User: The target is a bacterial DNA-binding HTH domain-containing protein.

Target sequence: MPLPPHIQGIQKLPTQFDLPDEGIVLEDIEKKLIHRAIEKAGGNKSKAAKLLGITRRKLYSMLERLG

Starting binder: SEEEEEEEEGELSDAEEIILIILRYFVYQFIREMMRRGLSNREAVRRAVRYYRRLARRALGRRISEEEARELVRKLISDGSAGEFLAEFFAELQ

Structure prediction before any mutation:
Amino acid sequence: MPLPPHIQGIQKLPTQFDLPDEGIVLEDIEKKLIHRAIEKAGGNKSKAAKLLGITRRKLYSMLERLG
Amino acid sequence: SEEEEEEEEGELSDAEEIILIILRYFVYQFIREMMRRGLSNREAVRRAVRYYRRLARRALGRRISEEEARELVRKLISDGSAGEFLAEFFAELQ
């Protein structure tokens, strides 16, 4: 399966990561990432947290904030 | 400088957690590339640990111990479902 264009080829693996230029973009990514993980987990938040590599407690905290 | 230099007990902020998830995605792709190039599992792990520690230091100012980094890398290798989920997510995001 081909990789996304921005990481295709892996010849340009990041050696340094910069924060996104806009906080709005990061929050949009957060919302999509969390909802997609829950959807992939069939609504099971424990599985969703595992997919994200965070604790279930953190996932609930994020969901409450994003509300 | 004035950032809570260690925050070791303080929880990561939500933004920091998302950044770490993104870093895990990069580490997962790095591991796959090293193995695709023919490196042994042990060598790929060693390089991925160094890579992750460098990324976390630069993105978050966070010093991750070698042991903590190795634990993460082992999890990414032993349970590829998280890495595959992230790869699929970021592919669709773009």

Reply: All structures and binding effects here are computed, not measured, and may be mistaken.

User: In the binder, Leu12 hydrogen-bonds through backbone to target Lys58, and Ile21 packs against target Leu33 and Leu52. What are Leu12 to Phe, Ile21 to Met, Leu55 to Phe and Phe90 to Trp likely to do to binding?

Reply: Likely diminish it greatly. No reliable complex emerges, perhaps because bulkier side chains crowd the fit.

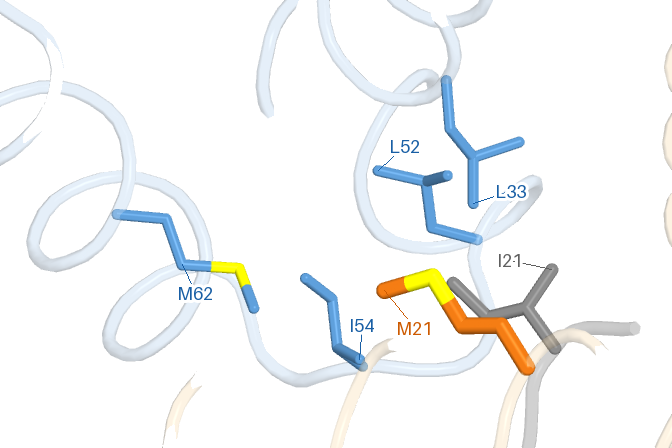
Ile21 to Met near target Leu33 and Leu52, with the old side chain gray, the new orange and target residues blue. Here and below, any dashes link polar atoms that lie close in one sampled model; the discussion ignores those that don't recur across predictions.

User: How do Leu12 to Val, Ala15 to Met, Ile19 to Val and Phe89 to Lys look? Ile19 contacts target Phe17 and Leu19; Phe89 covers target Lys32, Leu33 and Arg36.

Reply: Very poor; predicted binding deteriorates, with no dependable placement. Lysine may be repelled by that positive patch.

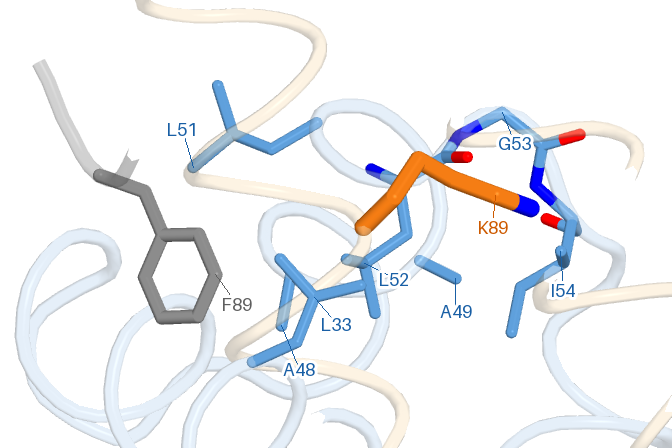
Phe89 to Lys, overlaid on the earlier pose, with target Leu33 and Leu52.

User: Any benefit from Phe85 to Tyr, Leu86 to Val and Glu92 to Tyr? Phe85 nestles among target Leu33, Arg36, Ala37, Lys40 and Leu51; Glu92 salt-bridges that arginine.

Reply: None. They're a large predicted liability, leaving docking uncertain. Burying a hydroxyl or losing the charge pair could be responsible.

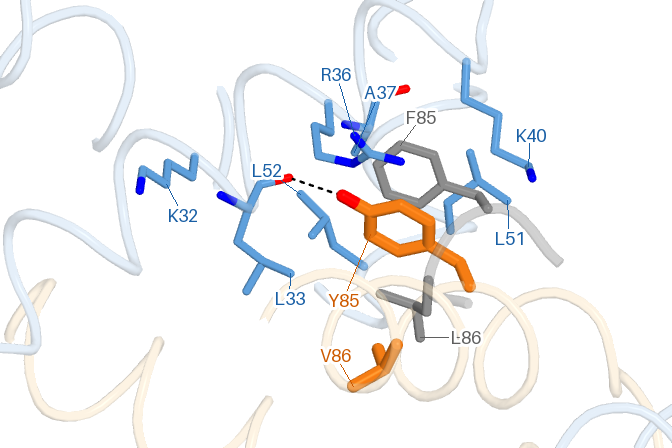
Phe85 to Tyr and Leu86 to Val near target Leu33 and Arg36.

User: Ser13 grazes target Lys58, and Ala15 target Leu26. Do Ser13 to Tyr and Ala15 to Arg tighten binding over the baseline?

Reply: No, predicted binding is essentially unchanged. Neither new side chain finds a steady partner, and the baseline stays.

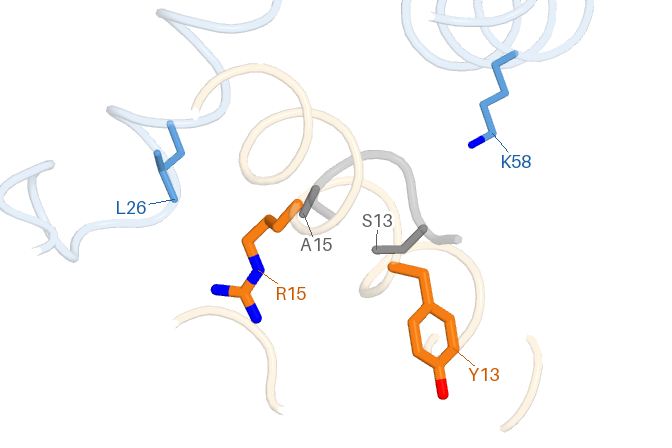
Ser13 to Tyr and Ala15 to Arg with target Leu26 and Lys58.

User: What are Ser13 to Asp, Tyr25 to Gln and Tyr51 to His likely to do? Tyr25 brushes target Pro4 and His6, and Tyr51 target Leu13.

Reply: Likely diminish binding. Those light contacts vanish, the binder shifts, and its Glu88 loses a salt bridge to target Arg36. The tyrosines may help position it.

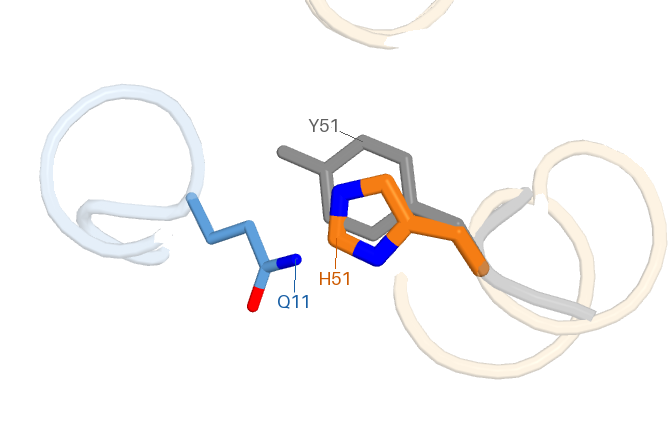
Tyr51 to His near target Gln11, with the old binder overlaid on the new pose.

User: How do Leu23 to Phe and Leu86 to His look? Only Leu86 reaches the target, skimming Leu33.

Reply: Very poor; no credible complex is predicted. Such sparse contacts don't explain it, though the binder's own packing might suffer.

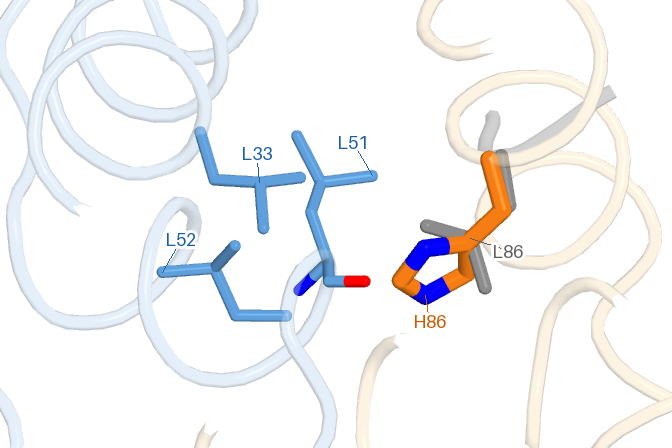
Leu86 to His near target Leu33, Leu51 and Leu52.

User: Any benefit from Ile19 to Val, Phe30 to Leu and Asp79 to Asn? Ile19 rests on target Phe17 and Leu19, and Phe30 on target Leu13.

Reply: None; they're a predicted liability. The binder moves, Leu30 meets target Ile10, and Val19 only grazes target Leu26. Smaller side chains may underfill this hydrophobic surface.

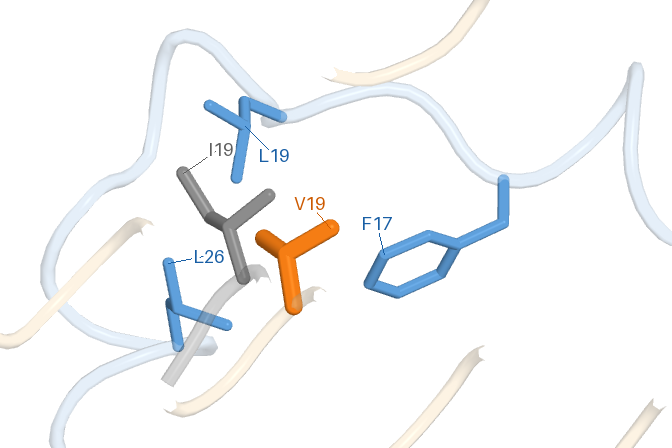
Ile19 to Val with target Phe17, Leu19 and Leu26.

User: Phe26 lies against target Pro14 and Phe17, and Phe85 in the target's Leu33–Leu51 pocket. Do Phe26 to Leu, Phe85 to Val and Leu93 to Glu tighten binding?

Reply: No; predicted binding is far weaker, without a trustworthy arrangement. Valine probably fills too little of that pocket.

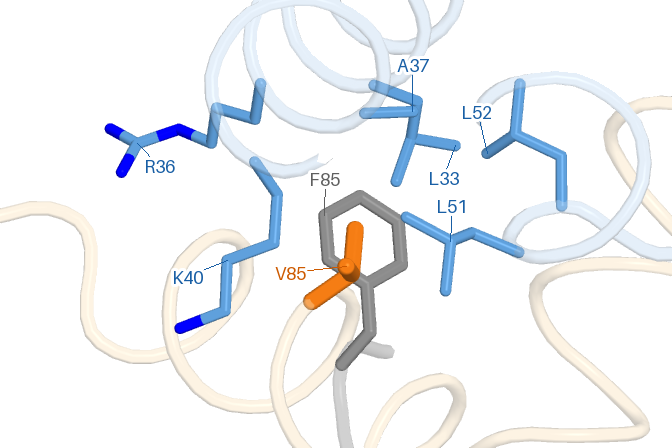
Phe85 to Val among target Leu33, Ala37 and Leu51.

User: What are Glu17 to Lys and Leu55 to Tyr likely to do? Glu17 leans on target Lys58 and Met62; Leu55 brushes target Pro14.

Reply: Likely diminish binding sharply, with no convincing docking. Placing a positive charge beside target Lys58 is one plausible cause.

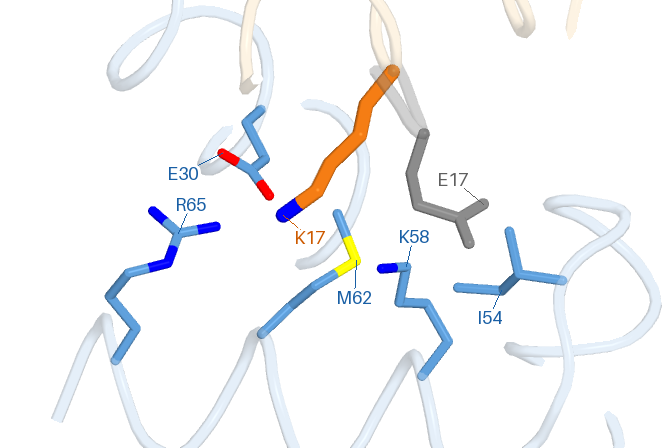
Glu17 to Lys near target Lys58, Met62 and Arg65.

User: How do Phe26 to Gln and Ala82 to Gln look? Phe26 contacts target Pro14 and Phe17, and Ala82 target Leu51.

Reply: Promising: predicted binding improves, and this becomes the baseline. The binder shifts, Gln26 lightly touches target Thr15, and Gln82 hydrogen-bonds to target Leu51's backbone. That bond, impossible for alanine's methyl group, may help, but neither mutation is isolated.

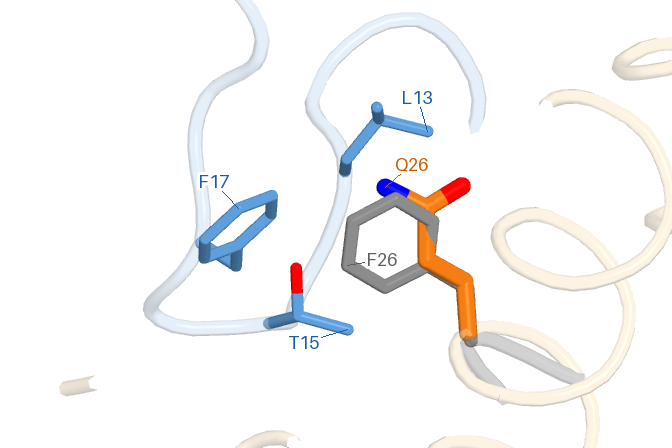
Phe26 to Gln near target Thr15 and Phe17, with the old binder overlaid on the new pose.

User: Any benefit from Leu12 to Ile, Arg37 to Asn and Phe89 to Leu? Leu12 bonds to target Lys58; Phe89 now spans target Ile29, Lys32, Leu33 and Arg36.

Reply: None; predicted binding weakens. Ile12 keeps the backbone bond, but Leu89 reaches only target Leu33 and Arg36, suggesting the broad ring matters.

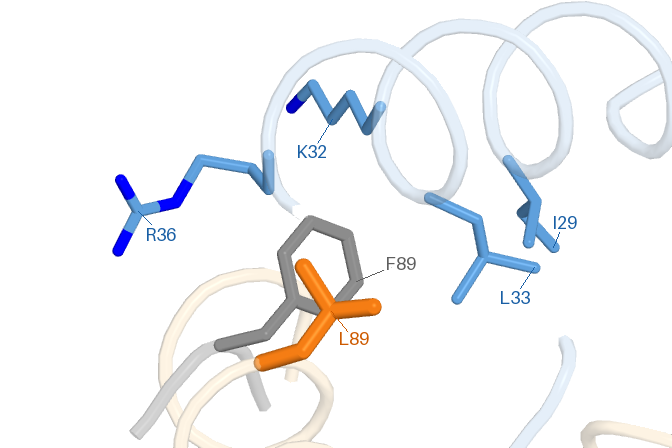
Phe89 to Leu with target Ile29, Lys32, Leu33 and Arg36.

User: Phe30 now grazes target His6, Phe85 fills its pocket, and Glu92 pairs with target Arg36. Do Phe30 to Leu, Phe85 to Leu and Glu92 to Met beat the baseline?

Reply: No; modelled binding is much weaker and the placement unreliable. As in round three, the ring and salt bridge change together, so either could matter.

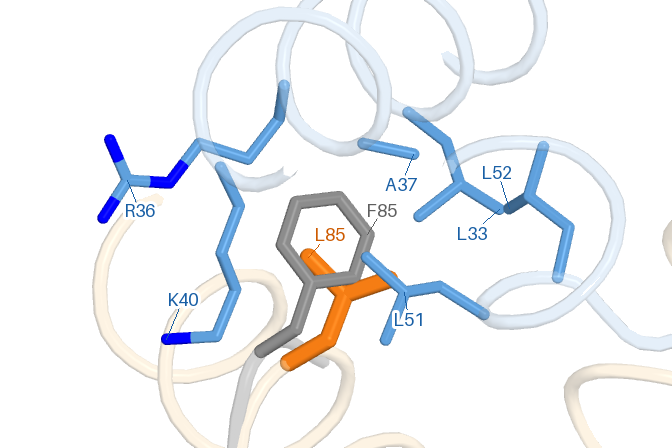
Phe85 to Leu among target Leu33, Arg36 and Leu51.

User: What are Glu5 to Asn, Ala15 to Arg, Ile18 to Val and Ser81 to Glu likely to do? Ile18 contacts target Glu30, and Ser81 skims target Leu51.

Reply: Likely enhance binding, so all four join the baseline. In a shifted pose, Arg15 and Val18 pack against target Leu26, while Glu81 salt-bridges target Lys47. Charge pairing and closer packing may both contribute, although Arg15 brought no gain alongside Tyr13 earlier.

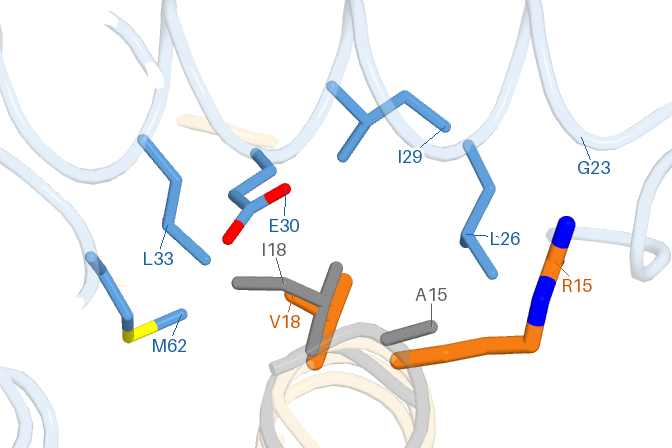
Ile18 to Val and Ala15 to Arg near target Leu26 and Glu30.

User: How do Phe30 to Trp and Phe89 to Gly look? Phe30 brushes target Leu13; Phe89 covers the target's Ile29–Arg36 stretch.

Reply: Very poor; predicted binding deteriorates. Trp30 packs against target Leu13, but Gly89 only grazes target Arg36 and the binder moves. Glycine probably uncovers the patch and loosens the binder's helix.

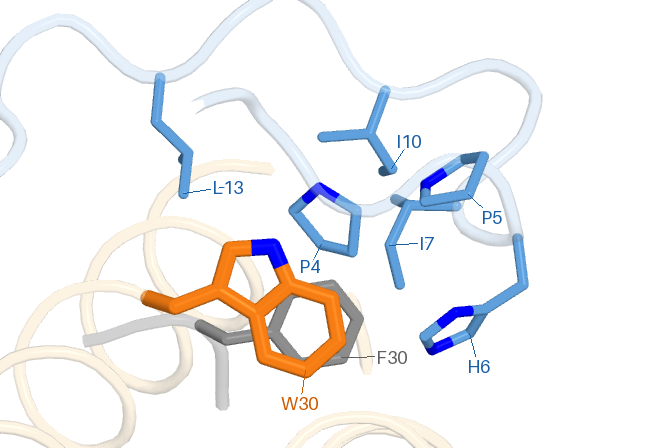
Phe30 to Trp near target Ile10 and Leu13.

User: Any benefit from Glu17 to Tyr, Arg24 to His, Gln29 to Phe and Phe85 to Glu? Glu17 touches target Lys58, Arg24 hydrogen-bonds to the backbone of target Leu52 and Gly53, and Phe85 occupies its pocket.

Reply: None. They're a severe predicted liability, with no reliable complex. Histidine may fall short of those bonds, and glutamate probably suits the leucine-lined pocket badly.

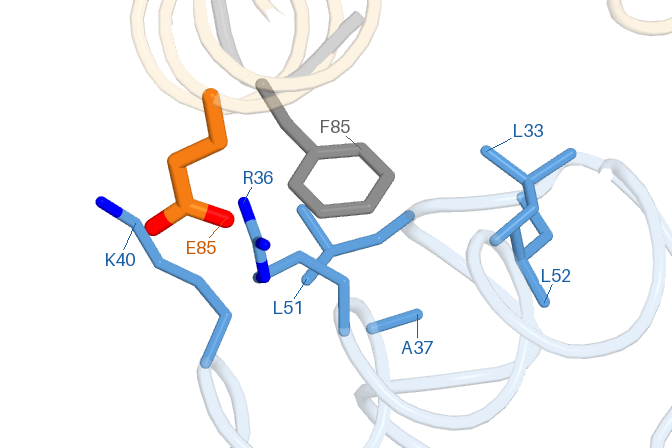
Phe85 to Glu, overlaid on the earlier pose, among target Leu33, Leu51 and Leu52.

User: Arg54 has no steady target partner, while Phe90 meets target Phe17. Do Arg54 to Asn and Phe90 to Asn tighten binding?

Reply: No; predicted binding is far weaker. Asn90 still reaches target Phe17, but the pose changes. A small polar group may replace the ring poorly, though contacts explain little here.

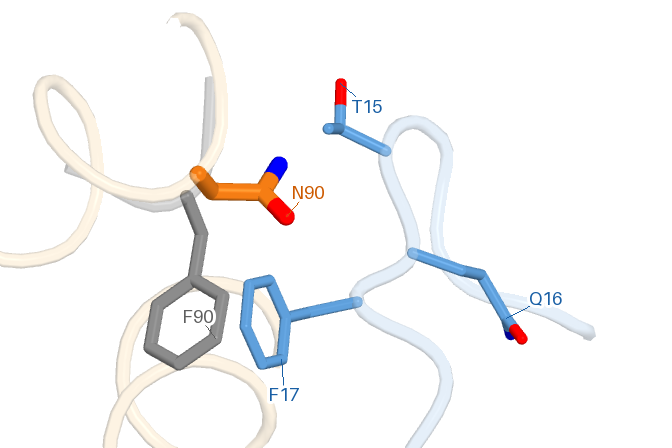
Phe90 to Asn near target Gln16 and Phe17.

User: What are Met34 to Leu, Ala56 to Val and Leu72 to Gln likely to do? None currently holds a steady target contact.

Reply: Likely enhance binding, giving a new baseline. Leu34 brushes target Leu3 and Ile7, Gln72 grazes target Gly53, and Gln82's backbone partner switches from target Leu51 to Lys50. These small changes don't clearly explain the gain.

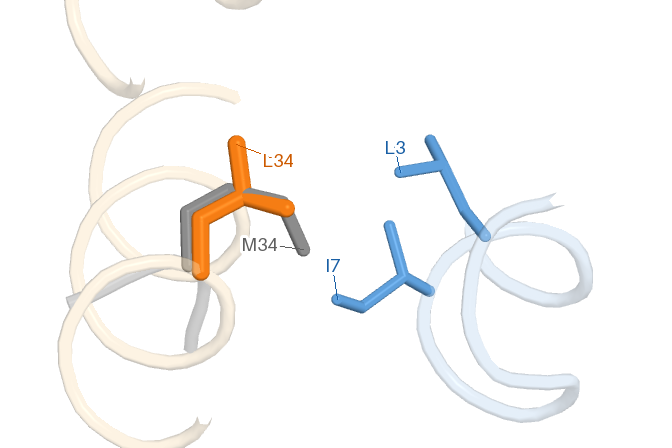
Met34 to Leu near target Leu3 and Ile7, with the old binder overlaid on the new pose.

User: How do Glu16 to Gln and Ala87 to Val look? Neither position steadily touches the target.

Reply: Unremarkable, with predicted binding about unchanged. Both remain out of contact, and neither mutation is kept.

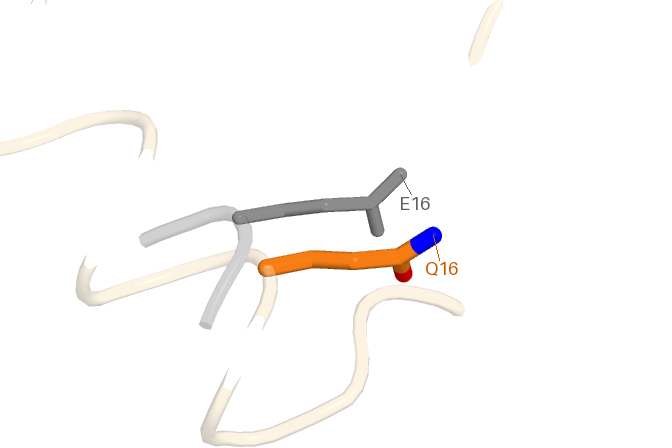
Glu16 to Gln, with no target residue close enough to draw.

User: Any benefit from Val18 to Leu, Ile19 to Val, Ile21 to Gln and Arg58 to Gln? Val18 contacts target Glu30, Ile19 target Leu19 and Leu26, and Ile21 target Leu33 and Leu52.

Reply: None; they're a predicted liability. The binder shifts: Leu18 adds target Ile29, Val19 moves to target Phe17, and Gln21 hydrogen-bonds to target Leu52's backbone. That bond may not repay the lost hydrophobic packing.

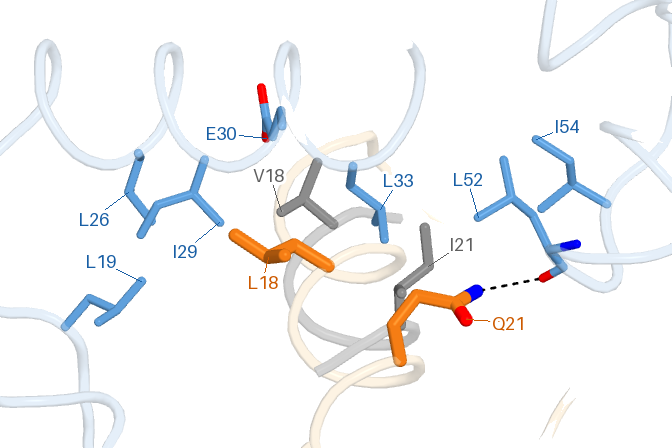
Val18 to Leu and Ile21 to Gln near target Ile29, Leu33 and Leu52.

User: Which design is best overall?

Reply: The round seventeen baseline, which also carries the mutations from rounds ten and thirteen. It is predicted to bind far better than the start.

Final binder: SEEENEEEEGELSDREEVILIILRYQVYQFIRELMRRGLSNREAVRRAVRYYRRLVRRALGRRISEEEAREQVRKLISDGEQGEFLAEFFAELQ

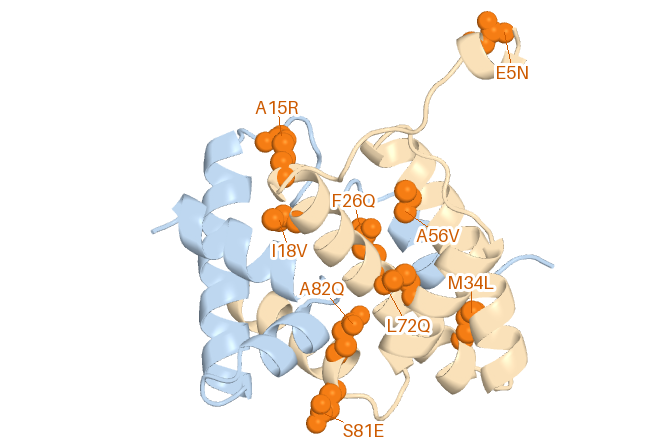
The whole final complex, target pale blue and binder pale orange, with mutated side chains as orange spheres.

User: What does this target want from a binder?

Reply: The predictions favor a hydrophobic center: binder Phe85 and Phe89 around target Leu33, Ile21 against target Leu33 and Leu52, Ile19 against target Leu19 and Leu26, and Phe90 on target Phe17.

Around it, they favor acidic side chains facing positive ones: binder Asp14 with target Lys58 and Arg65, Glu88 with target Lys40, and Glu92 with target Arg36. Long hydrogen-bond donors, binder Arg24 and Gln82, suit the target's backbone from Lys50 to Gly53.

They disfavor replacing the central phenylalanines, shrinking Ile19, making Ile21 polar, or placing lysine beside the target's positive residues. Because mutations always came in groups, each individual preference remains an inference.